Designing a minibinder against bacterial guanylate kinase

The starting design is a 92-residue minibinder whose two helices lie against a bacterial guanylate kinase, the enzyme that phosphorylates GMP.

Target sequence: MPDRPDKGTGPERRVTSSGPLGMVVVISGPSGVGKSTICRRLLGRIPDAFLSVSCTTRTPGPGEVDGKDYWFIDRQQFEDGIRSGRFLEYAEVFGNLYGTPREPIQKAIQQGKVVVLEIDVQGGSQVKKVFPEAVLIFIMPPKEQALEDRLFGRAREDKATMERRLQQARKEIDAARRLYDHFVVNDELDKAVDEIVTIIEDRRRAVRSGLVEKSDDRGTQE

Starting binder sequence: QSLEEQIEERWELYLEKLEKFYEILFKYYEVLDELENGGGDDELEELAKELFEELIEIFDEMYDIFMEIRRLKKKKRKKKKKKKKKKKKKKQ

A model of the two together, with the target as the first chain:
Amino acid sequence: MPDRPDKGTGPERRVTSSGPLGMVVVISGPSGVGKSTICRRLLGRIPDAFLSVSCTTRTPGPGEVDGKDYWFIDRQQFEDGIRSGRFLEYAEVFGNLYGTPREPIQKAIQQGKVVVLEIDVQGGSQVKKVFPEAVLIFIMPPKEQALEDRLFGRAREDKATMERRLQQARKEIDAARRLYDHFVVNDELDKAVDEIVTIIEDRRRAVRSGLVEKSDDRGTQE
Amino acid sequence: QSLEEQIEERWELYLEKLEKFYEILFKYYEVLDELENGGGDDELEELAKELFEELIEIFDEMYDIFMEIRRLKKKKRKKKKKKKKKKKKKKQ
């Protein structure tokens, strides 16, 4: 959990005297696709990777460790964090709040690290607004698993519930198609991780050589 | 037709297929419920099989569209990279 909240503190940009800034990578994808495993494998493959630990108001599940899987906090603490600007992004999912602490990420970026965020598409949208250079990667299951998940992983539901799931899927696809730079299929874990490492390393090389720049429409506001 | 337009058209087609997939899935579940509640009926079992096969066909189409989108996005990024390299060379 980041330090105690500051009142009225917005995101203030720290001026560093030297060193290249880090980069932000967002990993999104459906439940069960292996996002957490991929992110942990990235930590082993990229020496300067930093995996962000989200805050949640959900109670810990079996085997989950506070400070490692999530920072488990109560709703009052979370809402105080919202008011004090302590979250880079946050969302409510099935009655629980999830959010990304801002300060550890800003520190990691200033240290030149590859910051990995495991968050949903809505969170990715919020991150992209703050870090337009963020690399957004969506993980998909292989064909056979994706079909099985749609056919067998869902309880038979009434029409109204299925319509809500369709509308939710449409919203997620609309957001992903507008914001996500890369789509990676997790068919074989090692190959998926290799592909993501390649995406990250290619981006770092492009930034260092001046091939990736900010928008040329100077004077245009966000 | 630009790569961006091709990608957007394929996303729209994907969404149309997704809607059809859920439509057939609901029909499939209705048939399964009838089989469980009304007992076995050979015609109803055959309908369930036909709906399941249709679900597989639609899903295969969706997956192919998705893979094409992935290929087109990669092509778009490569094209953008080459354009920036040319721009950088001219500045030097």

Below, residues numbered up to 92 belong to the binder, and higher numbers belong to the target. Binder helix 1 runs along the target helix bearing Met162, Leu166, Arg170, Ile173 and Arg177. Binder helix 2 crosses Lys143, Leu147 and Arg150, then reaches the strand residues Met140, His182 and Phe183.

All structures and effects described here come from computational prediction, and none has been measured. Each step edits the parent, meaning the best design so far, and is compared with it.

Step 1. What happens with Glu19→Asp and Leu25→Phe in helix 1, plus Phe59→Asp and Tyr63→Trp in helix 2? Glu19 pairs with target Arg170 and touches Leu166, while Leu25 rests on Met162. Phe59 covers Lys143, Ala146, Leu147 and Arg150, and Tyr63 lies against Lys143. Result: Predicted affinity rises, and this design becomes the parent. Asp19 keeps the Arg170 salt bridge, and Asp59 forms one with Arg150. Phe25 spans Leu151, Met162 and Leu166, while Trp63 reaches Pro142, Lys143 and Val185. Broader nonpolar contact and the new charge pair may both help, but no edit can be credited alone.

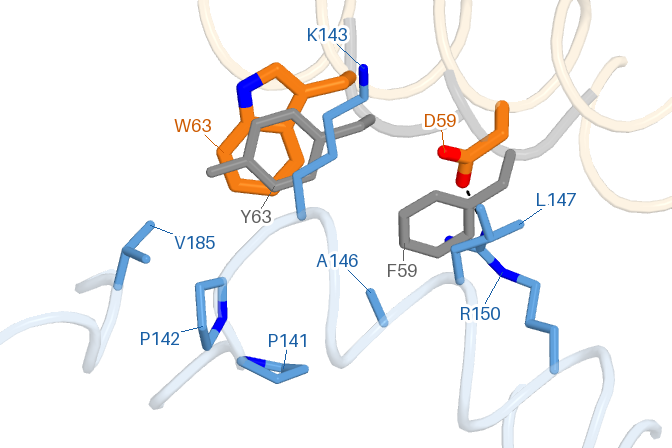
Phe59→Asp and Tyr63→Trp near target Pro142, Lys143, Arg150 and Val185, with old side chains gray, new ones orange and target residues blue. Dashes in these pictures mark polar contacts in a single prediction; the description keeps to bonds found in a majority of the models.

Step 2. What does Trp11→Met do in helix 1? The tryptophan lies against target Ile173, Arg177 and Phe183. Result: Predicted affinity falls sharply. Met11 retains only Arg177. A thin, flexible chain probably cannot cover the nonpolar surface that the broad indole ring does.

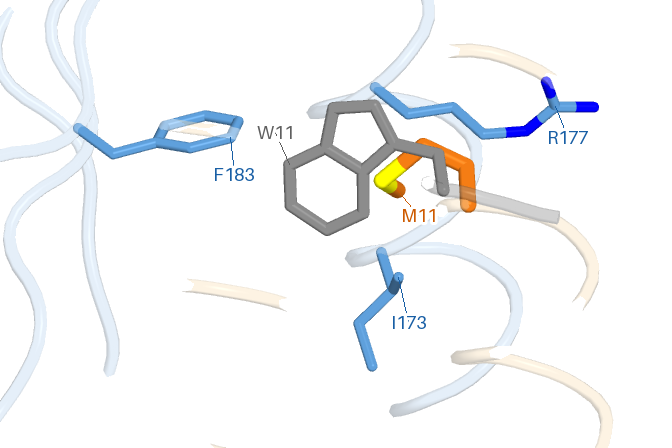
Trp11→Met beside target Ile173, Arg177 and Phe183.

Step 3. How does Phe66→Leu fare in helix 2? The ring sits on the target's strands, at Met140, Phe183 and Val185. Result: There is a large fall in predicted affinity. Leu66 touches just Met140. Leucine is also hydrophobic, so the patch seems to need the size and flat shape of phenylalanine as well.

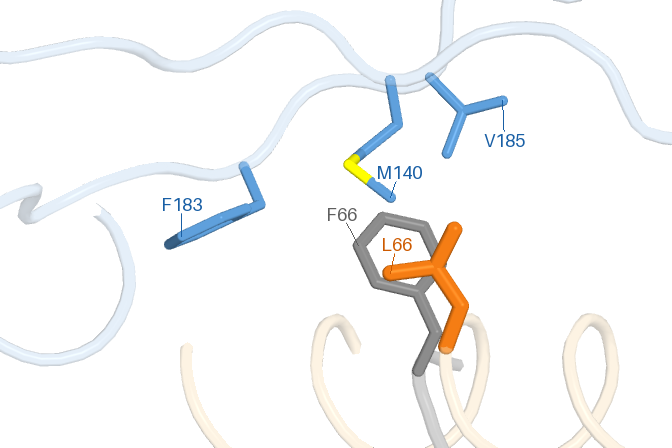
Phe66→Leu with target Met140, Phe183 and Val185.

Step 4. What follows from Asp60→Trp in helix 2? The aspartate forms a salt bridge with target Lys143. Result: Predicted affinity falls a long way. Trp60 leans on the lysine but offers no opposite charge, which is likely what matters at this spot.

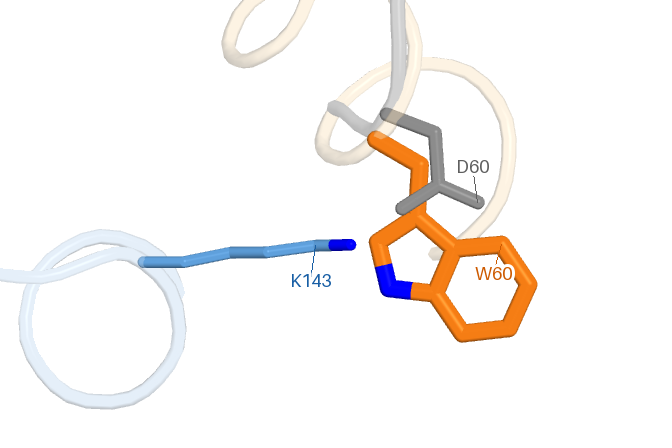
Asp60→Trp next to target Lys143.

Step 5. What about Leu15→Asp and Glu30→Trp in helix 1, with Asp59→Val and Met62→Tyr in helix 2? Leu15 contacts target Arg170, Asp174 and Arg177. Glu30 pairs with Lys159 and Asp59 with Arg150, which Met62 only grazes. Result: Predicted affinity falls. Asp15 bridges to Arg177 but sits near the like charge of Asp174. Trp30 finds no lasting partner, Val59 touches Lys143, and Tyr62 hydrogen-bonds to Arg150. The lost charge pairs and the repulsion may outweigh the gains.

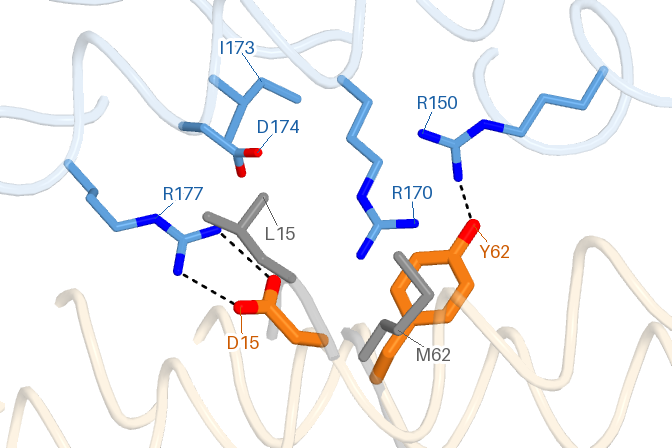
Leu15→Asp and Met62→Tyr with target Arg150, Arg170, Asp174 and Arg177.

Step 6. How does the binder respond to Tyr14→Arg and Asp19→Lys in helix 1, with Phe66→Trp and Lys88→His in helix 2? Tyr14 touches target Ile173, and Asp19 pairs with Arg170. Phe66 covers the strand patch, and Lys88 brushes Ser209. Result: Predicted affinity falls steeply, and the binder cannot be placed reliably. There are no new contacts to interpret. Lys19 might repel Arg170, or Trp66 might crowd its patch, but neither is tested alone.

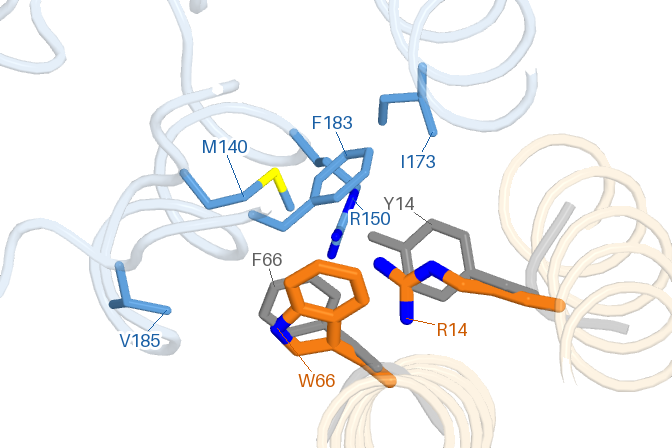
Phe66→Trp and Tyr14→Arg, overlaid on the parent's pose, with target Met140, Ile173, Phe183 and Val185.

Step 7. What comes of Glu12→Pro, Phe26→His and Glu30→Lys in helix 1, plus Phe52→Leu in helix 2? Phe26 contacts target Lys159, Glu163 and Leu166, and Glu30 pairs with Lys159. Glu12 skims Arg177, as Phe52 does Leu151. Result: The fall in predicted affinity is large. His26 keeps only Glu163, Pro12 and Lys30 make no stable contact, and Leu52 remains marginal. Proline tends to disrupt helices, so it may add to the cost of the lost packing and salt bridge.

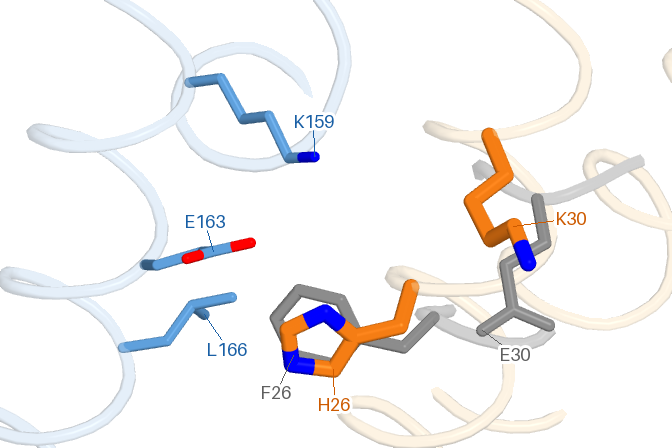
Phe26→His and Glu30→Lys near target Lys159, Glu163 and Leu166.

Step 8. What is the effect of Tyr29→Ile in helix 1? The tyrosine rests against target Lys159 and Met162. Result: Predicted affinity is essentially unchanged, and the parent stays. Ile29 has no persistent contact, which suggests that the tyrosine's contacts contribute little.

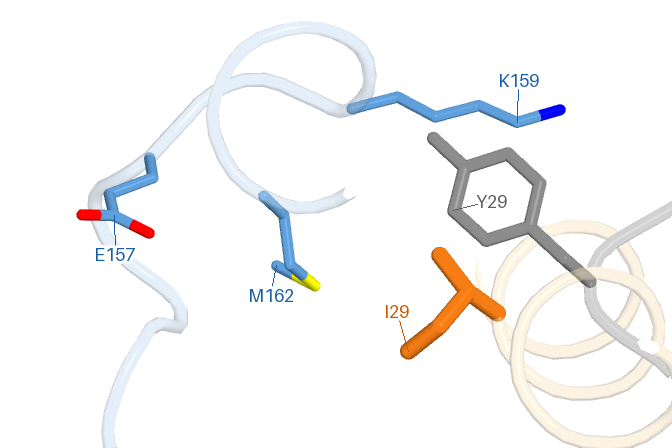
Tyr29→Ile with target Glu157, Lys159 and Met162.

Step 9. What do Glu8→Arg, Glu12→Arg, Leu15→Val and Tyr22→Trp do in helix 1? Both glutamates lightly touch target Arg177, and Leu15 lies on Arg170, Asp174 and Arg177. Tyr22 contacts Leu166 and hydrogen-bonds to its backbone. Result: Predicted affinity falls heavily, with no dependable binding pose. Added positive charge near Arg177 is a plausible cause, though the shorter Val15 or bulkier Trp22 could also be responsible.

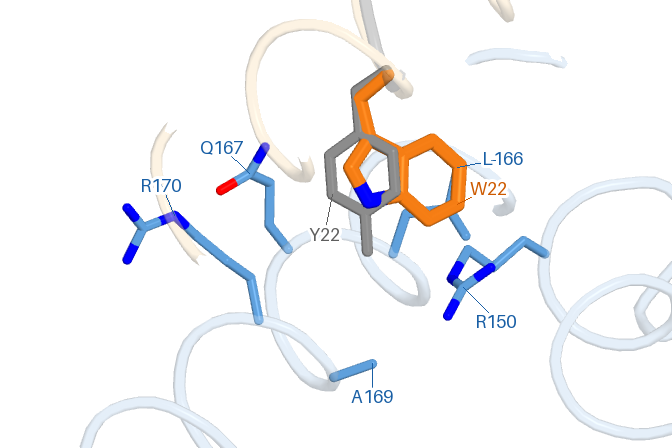
Tyr22→Trp, overlaid on the parent's pose, with target Leu166, Ala169 and Arg170.

Step 10. How do Tyr14→Asp, Tyr22→His and Phe25→Trp in helix 1 fare alongside Arg77→Asn in helix 2? Tyr14 meets target Ile173, and Tyr22 bonds to the Leu166 backbone. Phe25 spans Leu151, Met162 and Leu166, while Arg77 lies on His182. Result: Predicted affinity falls far below the parent's. Asp14 loses contact, and His22 touches Leu166 without the hydrogen bond. Trp25 gives up Leu166, and Asn77 hardly reaches Asp181 and His182. These losses probably add up.

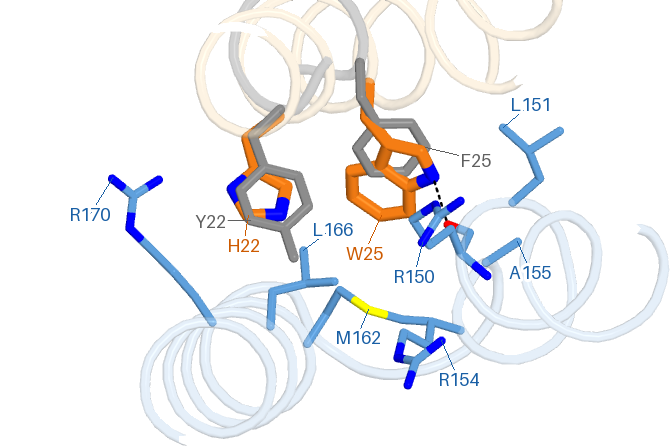
Phe25→Trp and Tyr22→His among target Leu151, Met162, Leu166 and Arg170.

Step 11. What happens with Leu15→Arg, Tyr22→Phe and Glu30→Asp in helix 1, and Arg77→Ile in helix 2? Leu15 contacts target Arg170, Asp174 and Arg177, and Tyr22 bonds to the Leu166 backbone. Glu30 pairs with Lys159, and Arg77 touches His182. Result: A steep fall in predicted affinity follows. Asp30 and Ile77 keep their partners, but Phe22 lacks the hydroxyl for the backbone bond. Arg15 pairs with Asp174 while approaching Arg177, the reverse of step 5. Either charge at position 15 meets a like charge, which may contribute to both falls.

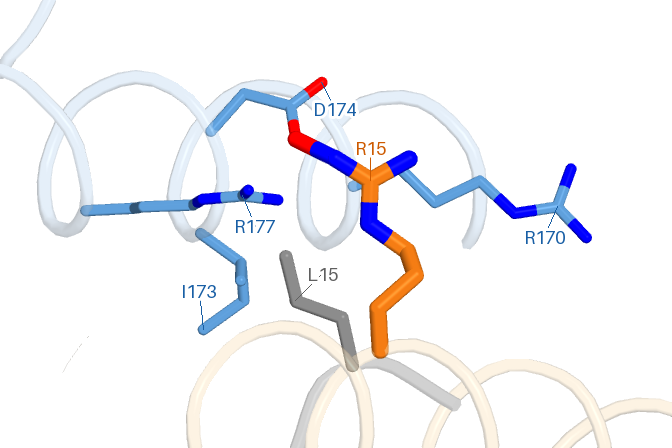
Leu15→Arg with target Arg170, Ile173, Asp174 and Arg177.

Step 12. What does Leu15→Met do in helix 1? The leucine sits against target Arg170, Asp174 and Arg177. Result: Predicted affinity rises, making this the new parent. Met15 keeps those contacts and adds Ile173, while binder Glu12 regains a salt bridge with Arg177. A longer, flexible, uncharged chain probably reaches the nonpolar surface without conflicting with the surrounding charges.

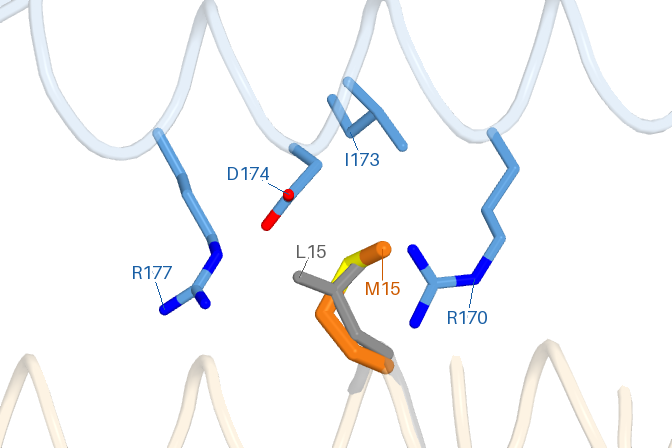
Leu15→Met with target Arg170, Ile173, Asp174 and Arg177.

Step 13. What follows from Lys81→Tyr, late in helix 2? The lysine has no regular partner on the target. Result: Predicted affinity holds about level, so the parent is kept. Tyr81 only grazes Ala206, apparently too peripheral a contact to matter.

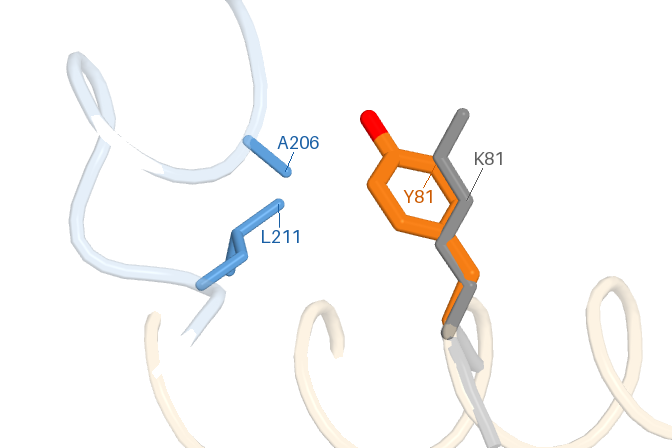
Lys81→Tyr near target Ala206 and Leu211.

Step 14. What about Tyr22→Trp, Phe25→Leu and Phe26→Tyr in helix 1, with Lys74→Arg in helix 2? The three rings share target Leu166. Tyr22 also touches Arg170, Phe25 touches Leu151 and Met162, and Phe26 touches Met162 and Glu163. Lys74 has no settled contact. Result: Predicted affinity falls markedly. Trp22 keeps Leu166 but loses the backbone bond. Leu25 holds only Leu151, Tyr26 moves to Lys159, and Arg74 brushes Glu195. Thinner cover over Met162 and Leu166 is a likely reason.

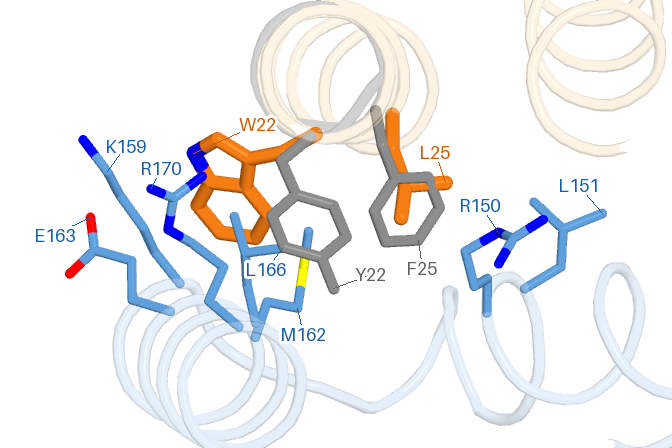
Tyr22→Trp and Phe25→Leu with target Leu151, Met162, Leu166 and Arg170.

Step 15. How does the binder take Tyr22→Leu in helix 1, with Asp59→Glu, Phe66→Gln and Arg70→Gly in helix 2? Tyr22 bonds to the target's Leu166 backbone, and Asp59 now pairs with Lys143 and Arg150. Phe66 covers the strand patch. Arg70 bonds to the Phe183 backbone, touches Val185 and pairs with Glu195. Result: Predicted affinity falls greatly, and the binder shifts position. Leu22 packs without the hydrogen bond, and Glu59 bridges only to Arg150. Gln66 keeps just Met140, and Gly70 loses contact. Given step 3, the weakened hold on the strands probably contributes.

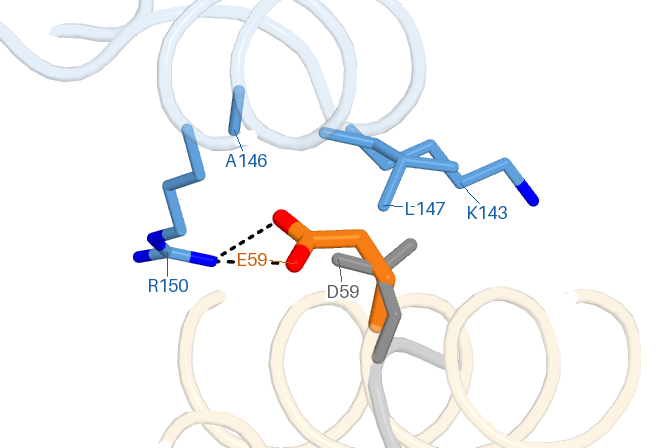
Asp59→Glu with target Lys143, Leu147 and Arg150.

Step 16. What comes of Phe26→Ile in helix 1, with Phe66→Tyr, Lys84→Val and Lys85→Ile in helix 2? Phe26 contacts target Met162, Glu163 and Leu166, and Phe66 contacts Met140, Phe183 and Val185. Neither lysine engages the target consistently. Result: Predicted affinity falls. Tyr66 preserves the ring's contacts, but Ile26 misses Leu166, and the Glu12–Arg177 and Asp59–Lys143 bridges disappear. Val84 skims Glu213, and Ile85 stays free. The lost contacts may explain the fall, although a cost from the Tyr66 hydroxyl cannot be excluded.

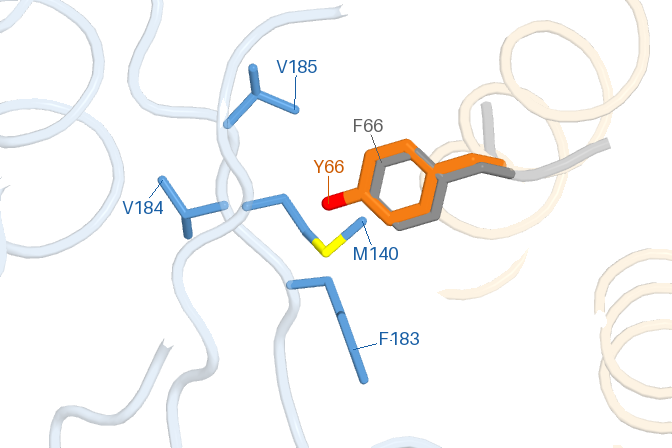
Phe66→Tyr with target Met140, Phe183 and Val185.

Step 17. What do Glu4→Val, Phe21→Glu and Glu30→Asp in helix 1 do together with Lys88→Arg in helix 2? Phe21 lies on target Leu147, Arg150 and Leu151, and Glu30 pairs with Lys159. Glu4 has no stable partner, and Lys88 grazes Ser209. Result: Predicted affinity stays about the same, and the parent remains. Glu21 gives up Leu147 but bridges to Arg150, and Arg88 bridges to Glu213. Asp30 keeps Lys159, Val4 stays free, and the Asp59–Lys143 bridge is lost. The gains and losses may cancel.

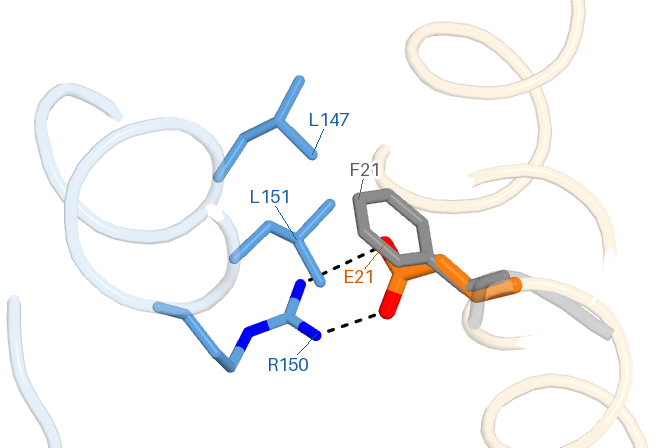
Phe21→Glu with target Leu147, Arg150 and Leu151.

The best design overall comes from step 12 and carries Leu15→Met, Glu19→Asp, Leu25→Phe, Phe59→Asp and Tyr63→Trp. Its predicted affinity is far above that of the start, and its interface is modelled with confidence.

Final binder sequence: QSLEEQIEERWELYMEKLDKFYEIFFKYYEVLDELENGGGDDELEELAKELFEELIEIDDEMWDIFMEIRRLKKKKRKKKKKKKKKKKKKKQ

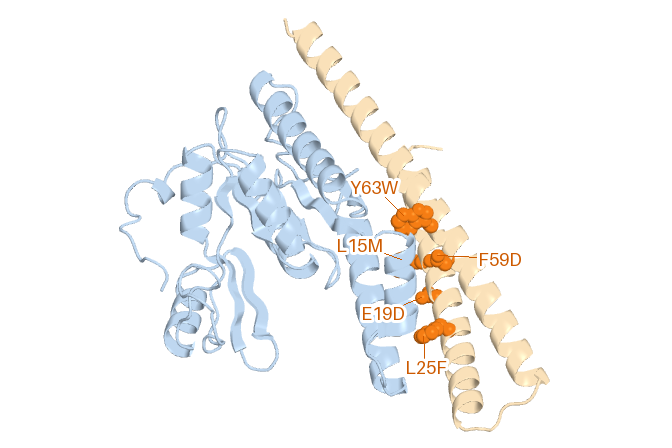
The whole final complex, with the target pale blue, the binder pale orange and side chains that differ from the start as orange spheres.

What does this target want from a binder? The clearest evidence comes from single edits. The predictions favor tryptophan at binder position 11 over target Ile173 and Phe183, phenylalanine at 66 on the strand patch, and aspartate at 60 facing Lys143. At 15 they favor the long, uncharged methionine.

Combined edits give less certain support to Tyr22 with its backbone hydrogen bond, Phe25 and Phe26 around Met162 and Leu166, Trp63 near Pro142 and Val185, and Arg70 beside the strands. They also point to acidic residues at 19, 30 and 59, opposite Arg170, Lys159 and Arg150. Positions 29 and 81 appear tolerant, and 21 may accept an acid.

The predictions argue against shrinking the rings at 11 and 66 or trading the charge at 60 for bulk. More tentatively, they disfavor either charge at 15, positive residues facing the target's arginines and lysines, and proline within helix 1.